# A nanobody against a bacterial nucleotidyl transferase domain

The target is a bacterial protein containing a polymerase nucleotidyl transferase domain, and the binder is a 122-residue nanobody.

Target sequence: MINNEINAIKDRICLTVMPKRIYLFGSFAKGTYNEDSDYDFYIVVPHDAGNQIELSQKAYKSLRGIRKRPVDIVVGYESSFDERAKENTLEKIVKQEGLLLYER

Starting nanobody: EVQLVESGGGVVQPGGSLRLSCAASGFTFSSNIMYWYRQAAGIERELIASINSDGDTAYVDSVKGRFTISRDNSENTMYLQMNSLRAEDTGLYYCARWDLGLPPGEANFDYWGQGTLVTVSS

The predicted pose of the binder on its target:
Amino acid sequence: MINNEINAIKDRICLTVMPKRIYLFGSFAKGTYNEDSDYDFYIVVPHDAGNQIELSQKAYKSLRGIRKRPVDIVVGYESSFDERAKENTLEKIVKQEGLLLYER
Amino acid sequence: EVQLVESGGGVVQPGGSLRLSCAASGFTFSSNIMYWYRQAAGIERELIASINSDGDTAYVDSVKGRFTISRDNSENTMYLQMNSLRAEDTGLYYCARWDLGLPPGEANFDYWGQGTLVTVSS
């Protein structure tokens, strides 16, 4: 389920973090959302993009003024995403249930 | 000390072109994501273009296809080529380095220059 707000968030993350990929996951990707649901984004970055926690904070802060509901942001490295998706990890859920919003 | 100095602004007619420069010093320019912002009177600074260490670029829709961000790491300089200028492009243009932990849209004057003024008028 992709709406104007989700697209705006995707565009802002691209400008600020310059990731390799962005996935939407969770209730909005599955169509089970309600009026209290958070947006859940998984951002795939190059291994040399920096610390994952700092990148997630940067991405989240960049959404000031454009998001209207809570947003959860998880950052993972491109170098490990496919390997982790083979195990019982969040990356597996993202690959199985997620919607790819952006890839370069 | 970190310094960013913008130049190249001026008065142009609609449809005209300008090339802005951002001279950087006091940090490792080549490893940083660099940004262009602009600010029209009475509104907050808007992030309009970005370029990473590999030379990948991103733009807001309002400038995509008209503006080109580039960098010359040997000269510690970033550029913004602005073509097909419109009246709504009028404003003060700033370059910035994204410090980890500082969001876009929050000004940290320790890292902002004076900007360079672009006026698009007939």

The target's site includes two helical stretches, one carrying Asp11, Cys14, Leu15, Thr16 and Val17, the other Glu54, Leu55 and Lys58. Target loops add Met18, Ala49, Asn51 and Arg104, and a strand adds Tyr102.

All the complexes here are computed, and effects on binding are estimated from those models rather than measured. Numbering runs sequentially along each chain, not by an antibody scheme. Below, residues belong to the binder unless identified as the target's, and each candidate is made from, and compared with, the best design so far.

## CDR2 and CDR3 beside the target's arginines

Candidate 1 changes two CDR2 residues: Ser50, which hydrogen-bonds to the backbone of target Leu15, and Asp56, which forms a salt bridge with target Arg104. What's the predicted binding verdict on Ser50Tyr with Asp56Gln?

Result: Unfavorable, with much weaker binding predicted. No reliable binding arrangement emerges. Tyrosine may crowd the target backbone, and glutamine gives up the charge that pairs with arginine, so either mutation could be responsible.

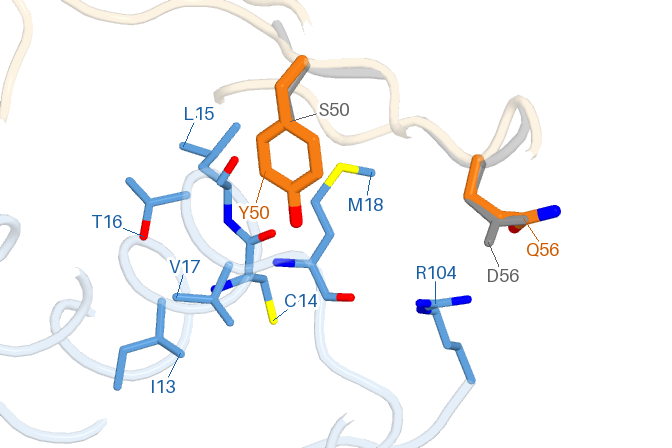
Ser50Tyr and Asp56Gln are overlaid on the earlier pose, with old side chains in gray, new ones in orange, and target Ile13 through Met18 and Arg104 in blue. These views use one predicted model apiece and draw its polar contacts as dashes; the text follows the consensus of the predictions, so the two can differ.

Candidate 2 alters Tyr59 in CDR2, which grazes target Leu15, and Glu106 in CDR3, which rests against target Arg64 in a salt bridge. Is modelled binding worse or better with Tyr59Gln and Glu106Tyr?

Result: Worse, by prediction. Gln59 keeps the light contact, while Tyr106 finds no lasting partner. The cost may come from removing a negative charge near basic target residues, or from losing the ring at 59.

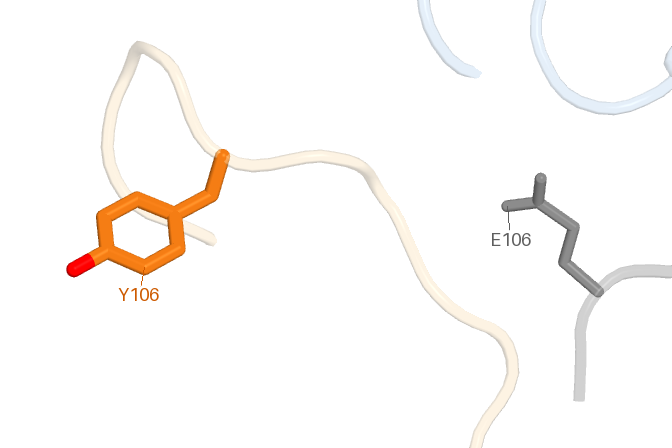
Glu106Tyr is shown with the old binder overlaid on the new pose and no target residue near enough to draw.

Candidate 3 changes only Glu106, the partner of target Arg64. What does Glu106Asp do to predicted affinity?

Result: Nothing meaningful; predicted affinity holds about steady, and the mutation is not kept. The shorter acid loses the salt bridge and only brushes target Lys61, suggesting that this particular bridge is dispensable.

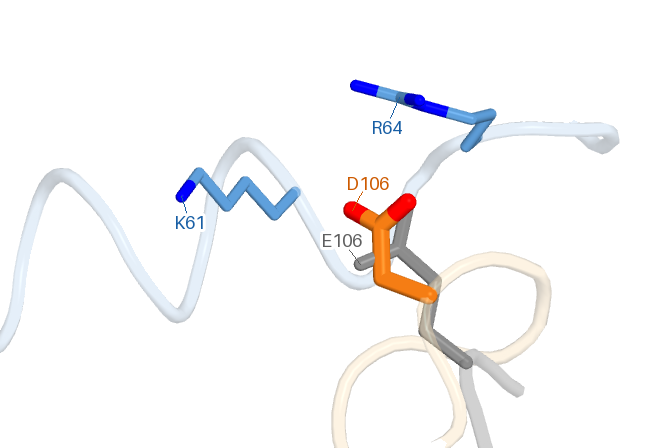
Glu106Asp is shown with target Lys61 and Arg64.

## CDR1 and the patch around target Leu15

Candidate 4 concerns Ser30 in CDR1, which has no consistent contact with the target. Is Ser30Thr expected to make this a better binder?

Result: No, it is predicted to be about the same, and the starting design stays. Thr30 also sits clear of the target, which probably explains the indifference, although Asp56 now packs against target Arg104.

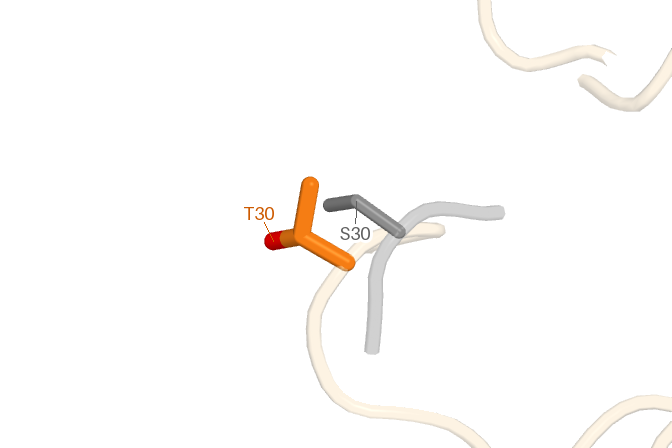
Ser30Thr is shown with no target residue close enough to draw.

Candidate 5 changes Ala58 in CDR2, whose methyl group lies against target Leu15. Does the Ala58Val variant enhance modelled binding?

Result: Yes, it enhances predicted binding and becomes the best design so far. Val58 reaches target Cys14 and Met18 as well as Leu15. Its branched hydrocarbon side chain probably buries more of this nonpolar patch than alanine can.

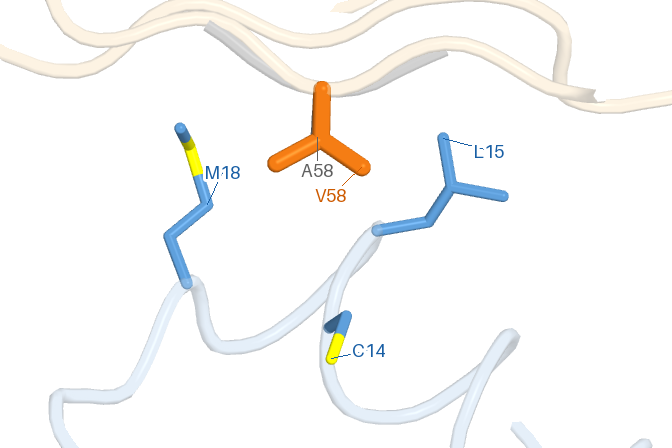
Ala58Val is shown with target Cys14, Leu15 and Met18.

Candidate 6 replaces the new Val58, which nestles against target Cys14, Leu15 and Met18. What's the predicted binding verdict on Val58Trp?

Result: Unfavorable, with far weaker binding expected. The nanobody can no longer be placed with confidence. Tryptophan's rigid, fused rings may be a poor match for the shape of this patch, despite their hydrophobicity.

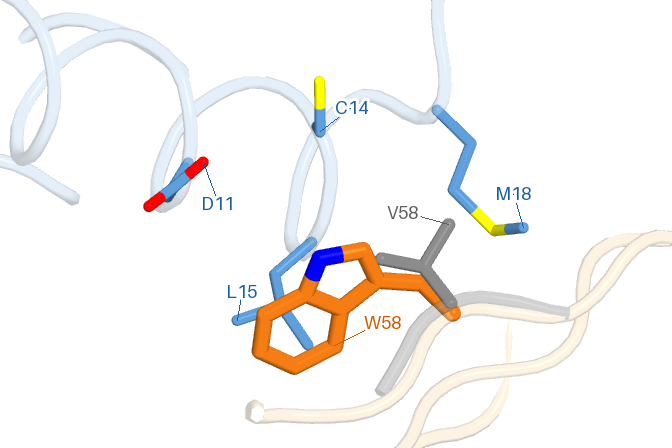
Val58Trp is overlaid on the earlier pose beside target Asp11, Cys14, Leu15 and Met18.

## CDR2 around target Met18 and Arg104, and the start of CDR3

Candidate 7 involves Asp54, which has no stable target contact, and Asp56, the salt-bridge partner of target Arg104. Is computed binding worse or better with Asp54Glu and Asp56Asn?

Result: Much worse in the prediction. Glu54 takes over the salt bridge to target Arg104, and Asn56 hydrogen-bonds to the same arginine. These contacts do not explain so large a drop, though the exact location of the charge may matter.

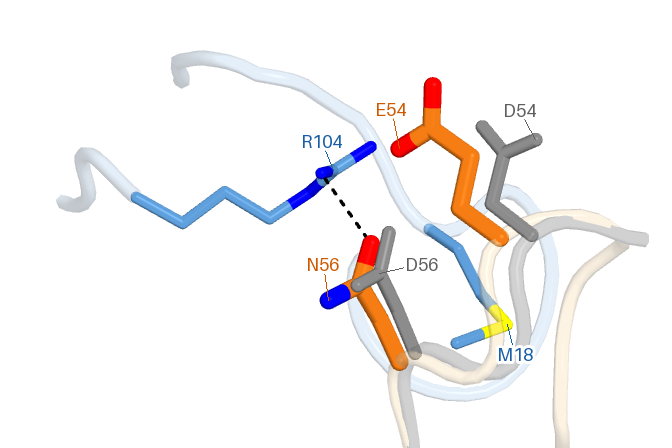
Asp54Glu and Asp56Asn are shown with target Met18 and Arg104.

Candidate 8 changes Ser50, which hydrogen-bonds to the target's Leu15 backbone and lies against its Met18, and Leu100, which skims target Ala49, Glu54 and Leu55. What do Ser50Tyr and Leu100Met do to predicted affinity?

Result: They lower it sharply, and the prediction yields no dependable complex. Both candidates carrying Ser50Tyr behave this way, which points toward crowding at 50 without clearing the methionine.

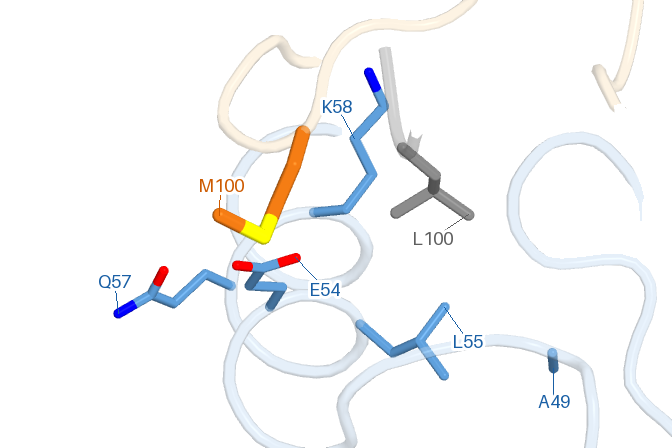
Leu100Met is overlaid on the earlier pose near target Ala49, Glu54, Leu55, Gln57 and Lys58.

Candidate 9 alters that same lightly engaged Leu100 along with Val58, which covers target Cys14, Leu15 and Met18. Are Val58Asp and Leu100Pro expected to make a better binder?

Result: No, a far worse one by prediction, with no trustworthy placement on the target. Burying aspartate's charge against nonpolar side chains is a plausible cause, but this pair cannot reveal the proline's own effect.

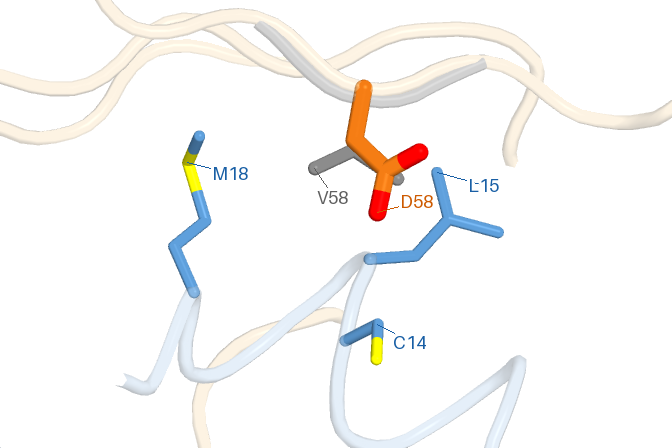
Val58Asp is overlaid on the earlier pose with target Cys14, Leu15 and Met18.

Candidate 10 changes two residues with only glancing contacts, Thr57 to target Met18 and Asp99 to target Lys58. Does the variant with Thr57Ala and Asp99Glu enhance modelled binding?

Result: No, it reduces predicted binding. Ala57 still grazes target Met18, while Glu99 makes no persistent contact. Such small changes leave the loss largely unexplained.

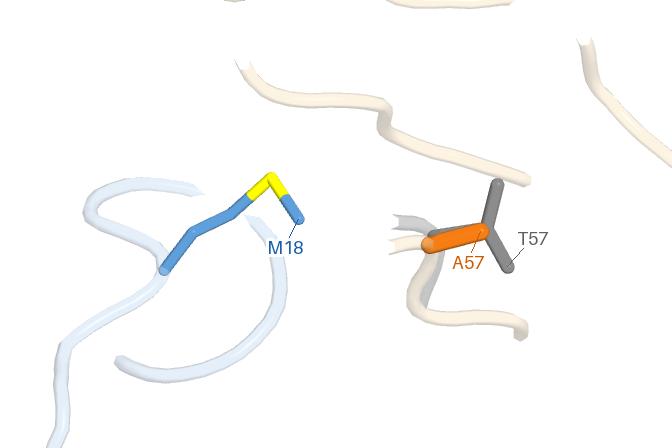
Thr57Ala is shown with target Met18.

## CDR3 across the target's helices

Candidate 11 alters Trp98, which spans target Thr16, Val17 and Lys58, and Phe109, which has no regular target partner. What's the predicted binding verdict on Trp98His with Phe109Lys?

Result: Unfavorable, with weaker binding predicted. His98 retains only target Lys58, although Ile33 gains contact with target Met18. The smaller ring seems unable to bridge both helices, and the new charge at 109 may also contribute.

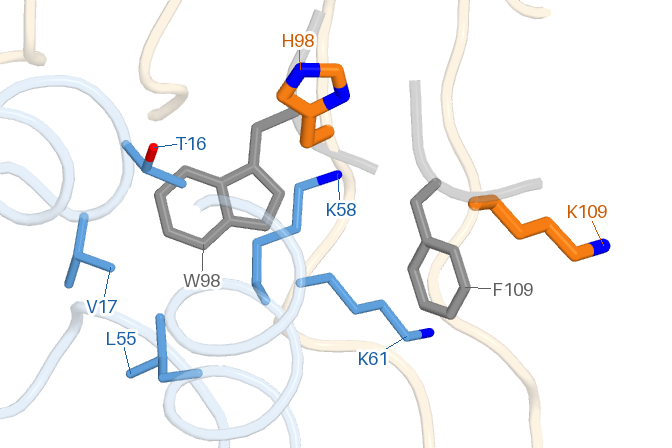
Trp98His and Phe109Lys are shown with target Thr16, Val17, Leu55, Lys58 and Lys61.

Candidate 12 replaces the same bridging Trp98 and also Ser50, which engages the target's Leu15 backbone and Met18. Is modelled binding worse or better with Ser50Val and Trp98Gln?

Result: Far worse by prediction, and the nanobody's position becomes uncertain. Valine has no hydroxyl for the hydrogen bond and glutamine has no broad aromatic face, so two anchors may be weakened at once.

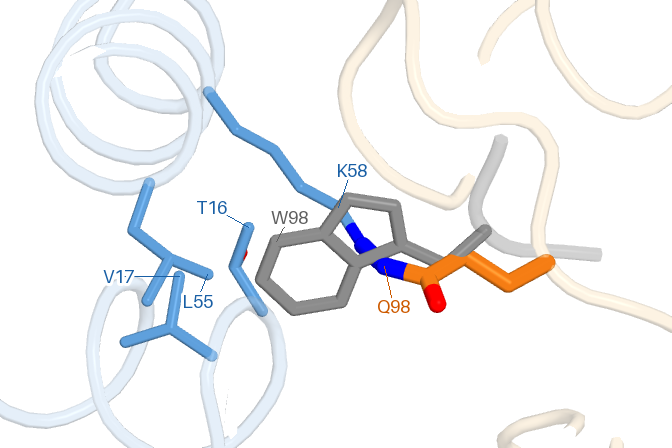
Trp98Gln is shown with target Thr16, Val17, Leu55, Lys58 and Lys61.

Candidate 13 again pairs the unengaged Phe109 with Trp98, which lies across target Thr16, Val17 and Lys58. What do Trp98Phe and Phe109Lys do to computed affinity?

Result: They lower predicted affinity. Phe98, like histidine, holds only target Lys58, and added packing of Ile33 against target Met18 and Asp56 against target Arg104 does not compensate. Tryptophan's breadth may matter more than aromaticity alone, but both single-ring variants also carry Phe109Lys, so the cause stays open.

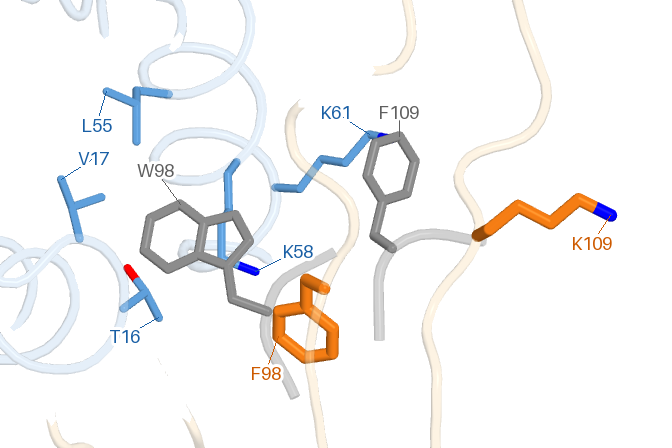
Trp98Phe and Phe109Lys are shown with target Thr16, Val17, Leu55, Lys58 and Lys61.

## The surfaces around binder positions 58 and 100

Candidate 14 changes Val58, seated against target Cys14, Leu15 and Met18, and Phe109, still without a firm contact. Are Val58Gly and Phe109Tyr expected to make a better binder?

Result: No, the prediction is for a much worse one. Gly58 scarcely reaches target Leu15 and Met18, and Tyr109 just brushes target Lys61. Ser50 gains packing against target Leu15, as does Asp56 against target Arg104, but uncovering the nonpolar patch probably outweighs both.

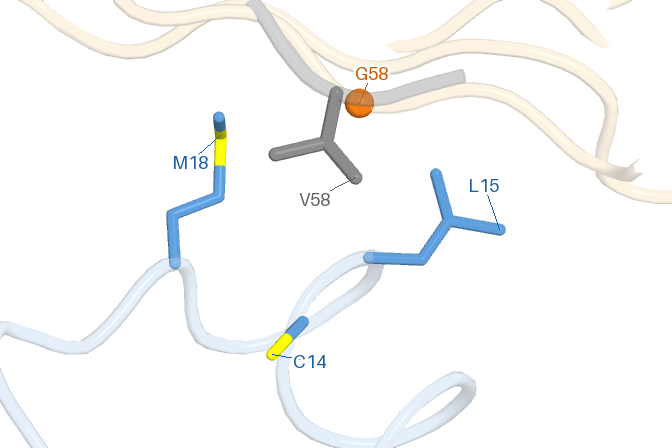
Val58Gly is shown with target Cys14, Leu15 and Met18.

Candidate 15 alters Val58 on that same patch and its neighbor Thr57, which lightly touches target Met18. Does the variant with Thr57Ser and Val58Tyr enhance modelled binding?

Result: Yes, it enhances predicted binding, and both mutations are carried forward. Tyr58 lies against target Cys14, Leu15 and Tyr102 and hydrogen-bonds to target Asp11. Position 58 gives up packing with target Met18, and Trp98 with target Thr16. Since Ser57 keeps the same faint contact, tyrosine is the likelier contributor: its single ring may fit where tryptophan's two do not, while its hydroxyl can reach a polar partner.

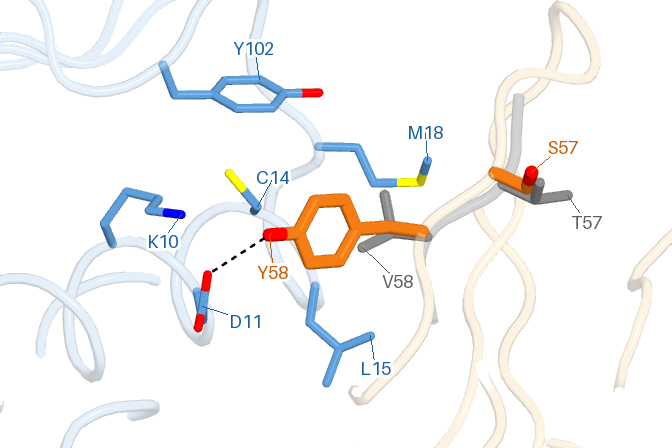
Val58Tyr and Thr57Ser are shown with target Lys10, Asp11, Cys14, Leu15, Met18 and Tyr102.

Candidate 16 replaces Tyr58, with its contacts to target Asp11, Cys14, Leu15 and Tyr102, and Leu100, which now only grazes target Lys58. What's the predicted binding verdict on Tyr58Trp with Leu100Gln?

Result: Unfavorable, with far weaker binding predicted and no convincing bound arrangement. Tryptophan at 58 has this effect by itself in candidate 6, making it the main suspect.

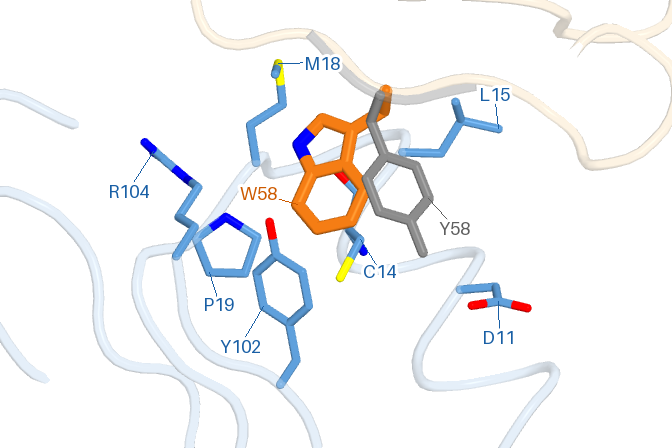
Tyr58Trp is overlaid on the earlier pose among target Asp11, Cys14, Leu15, Met18, Pro19, Tyr102 and Arg104.

Candidate 17 changes Ser31 in CDR1, which lacks a stable target contact, and Leu100, with its faint touch on target Lys58. Is computed binding worse or better with Ser31Arg and Leu100Pro?

Result: Better by prediction, and both mutations are kept. Arg31 makes no consistent contact, but Pro100 rests against target Ala49 and forms a backbone-to-backbone hydrogen bond with target Asn51. Pro104 now meets target Glu54 and Phe109 meets target Lys58, while Glu106 loses its salt bridge to target Arg64. Proline restricts the backbone and may favor a better-fitting CDR3 shape, though its effect is not isolated.

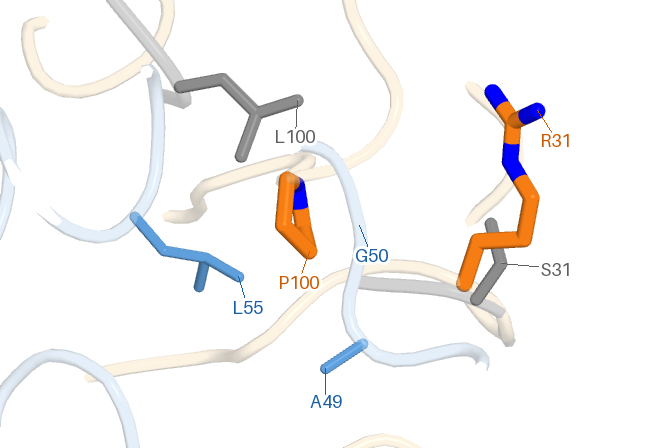
Leu100Pro and Ser31Arg are shown with the old binder overlaid on the new pose, alongside target Ala49, Gly50 and Leu55.

## The whole interface

Candidate 17 is the best design overall and is predicted to bind far better than the starting nanobody, with a confidently modelled interface. It carries Ser31Arg, Thr57Ser, Ala58Tyr (by way of valine) and Leu100Pro.

Final nanobody: EVQLVESGGGVVQPGGSLRLSCAASGFTFSRNIMYWYRQAAGIERELIASINSDGDSYYVDSVKGRFTISRDNSENTMYLQMNSLRAEDTGLYYCARWDPGLPPGEANFDYWGQGTLVTVSS

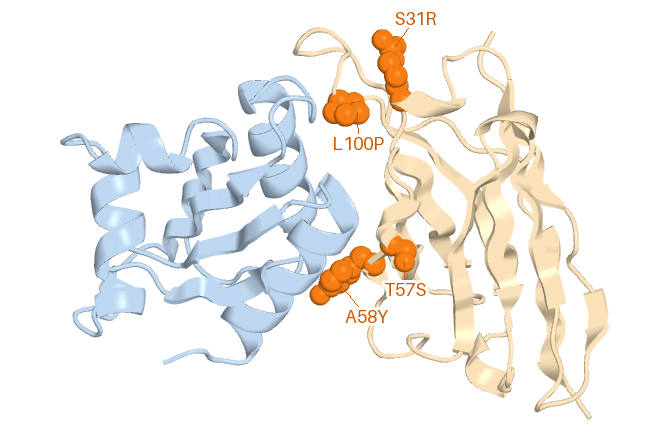
The final complex shows the target in pale blue and the binder in pale orange, with Arg31, Ser57, Tyr58 and Pro100 as orange spheres.

The predictions favor covering target Cys14 and Leu15 from binder position 58. Valine gives the one gain traceable to a single mutation, and tyrosine, alongside Ser57, does better still while reaching target Asp11 and Tyr102. Around it, the favored designs retain hydroxyl-bearing Ser50 and Tyr35 for hydrogen bonds to the target backbone, and acidic Asp56 opposite target Arg104.

In CDR3, the predictions favor a broad tryptophan at 98, spanning target Val17, Leu55 and Lys58, and proline at 100, adopted together with Arg31, beside target Ala49 and Asn51. Pro104, Gly105 and Phe109 extend this contact along target Glu54 and Lys58, whereas the salt bridge from Glu106 appears optional.

The predictions most directly disfavor tryptophan at 58. On the less certain evidence of paired mutations, they also argue against glycine or aspartate at 58, tyrosine or valine at 50, a neutral amide at 56, smaller side chains at 98 and lysine at 109.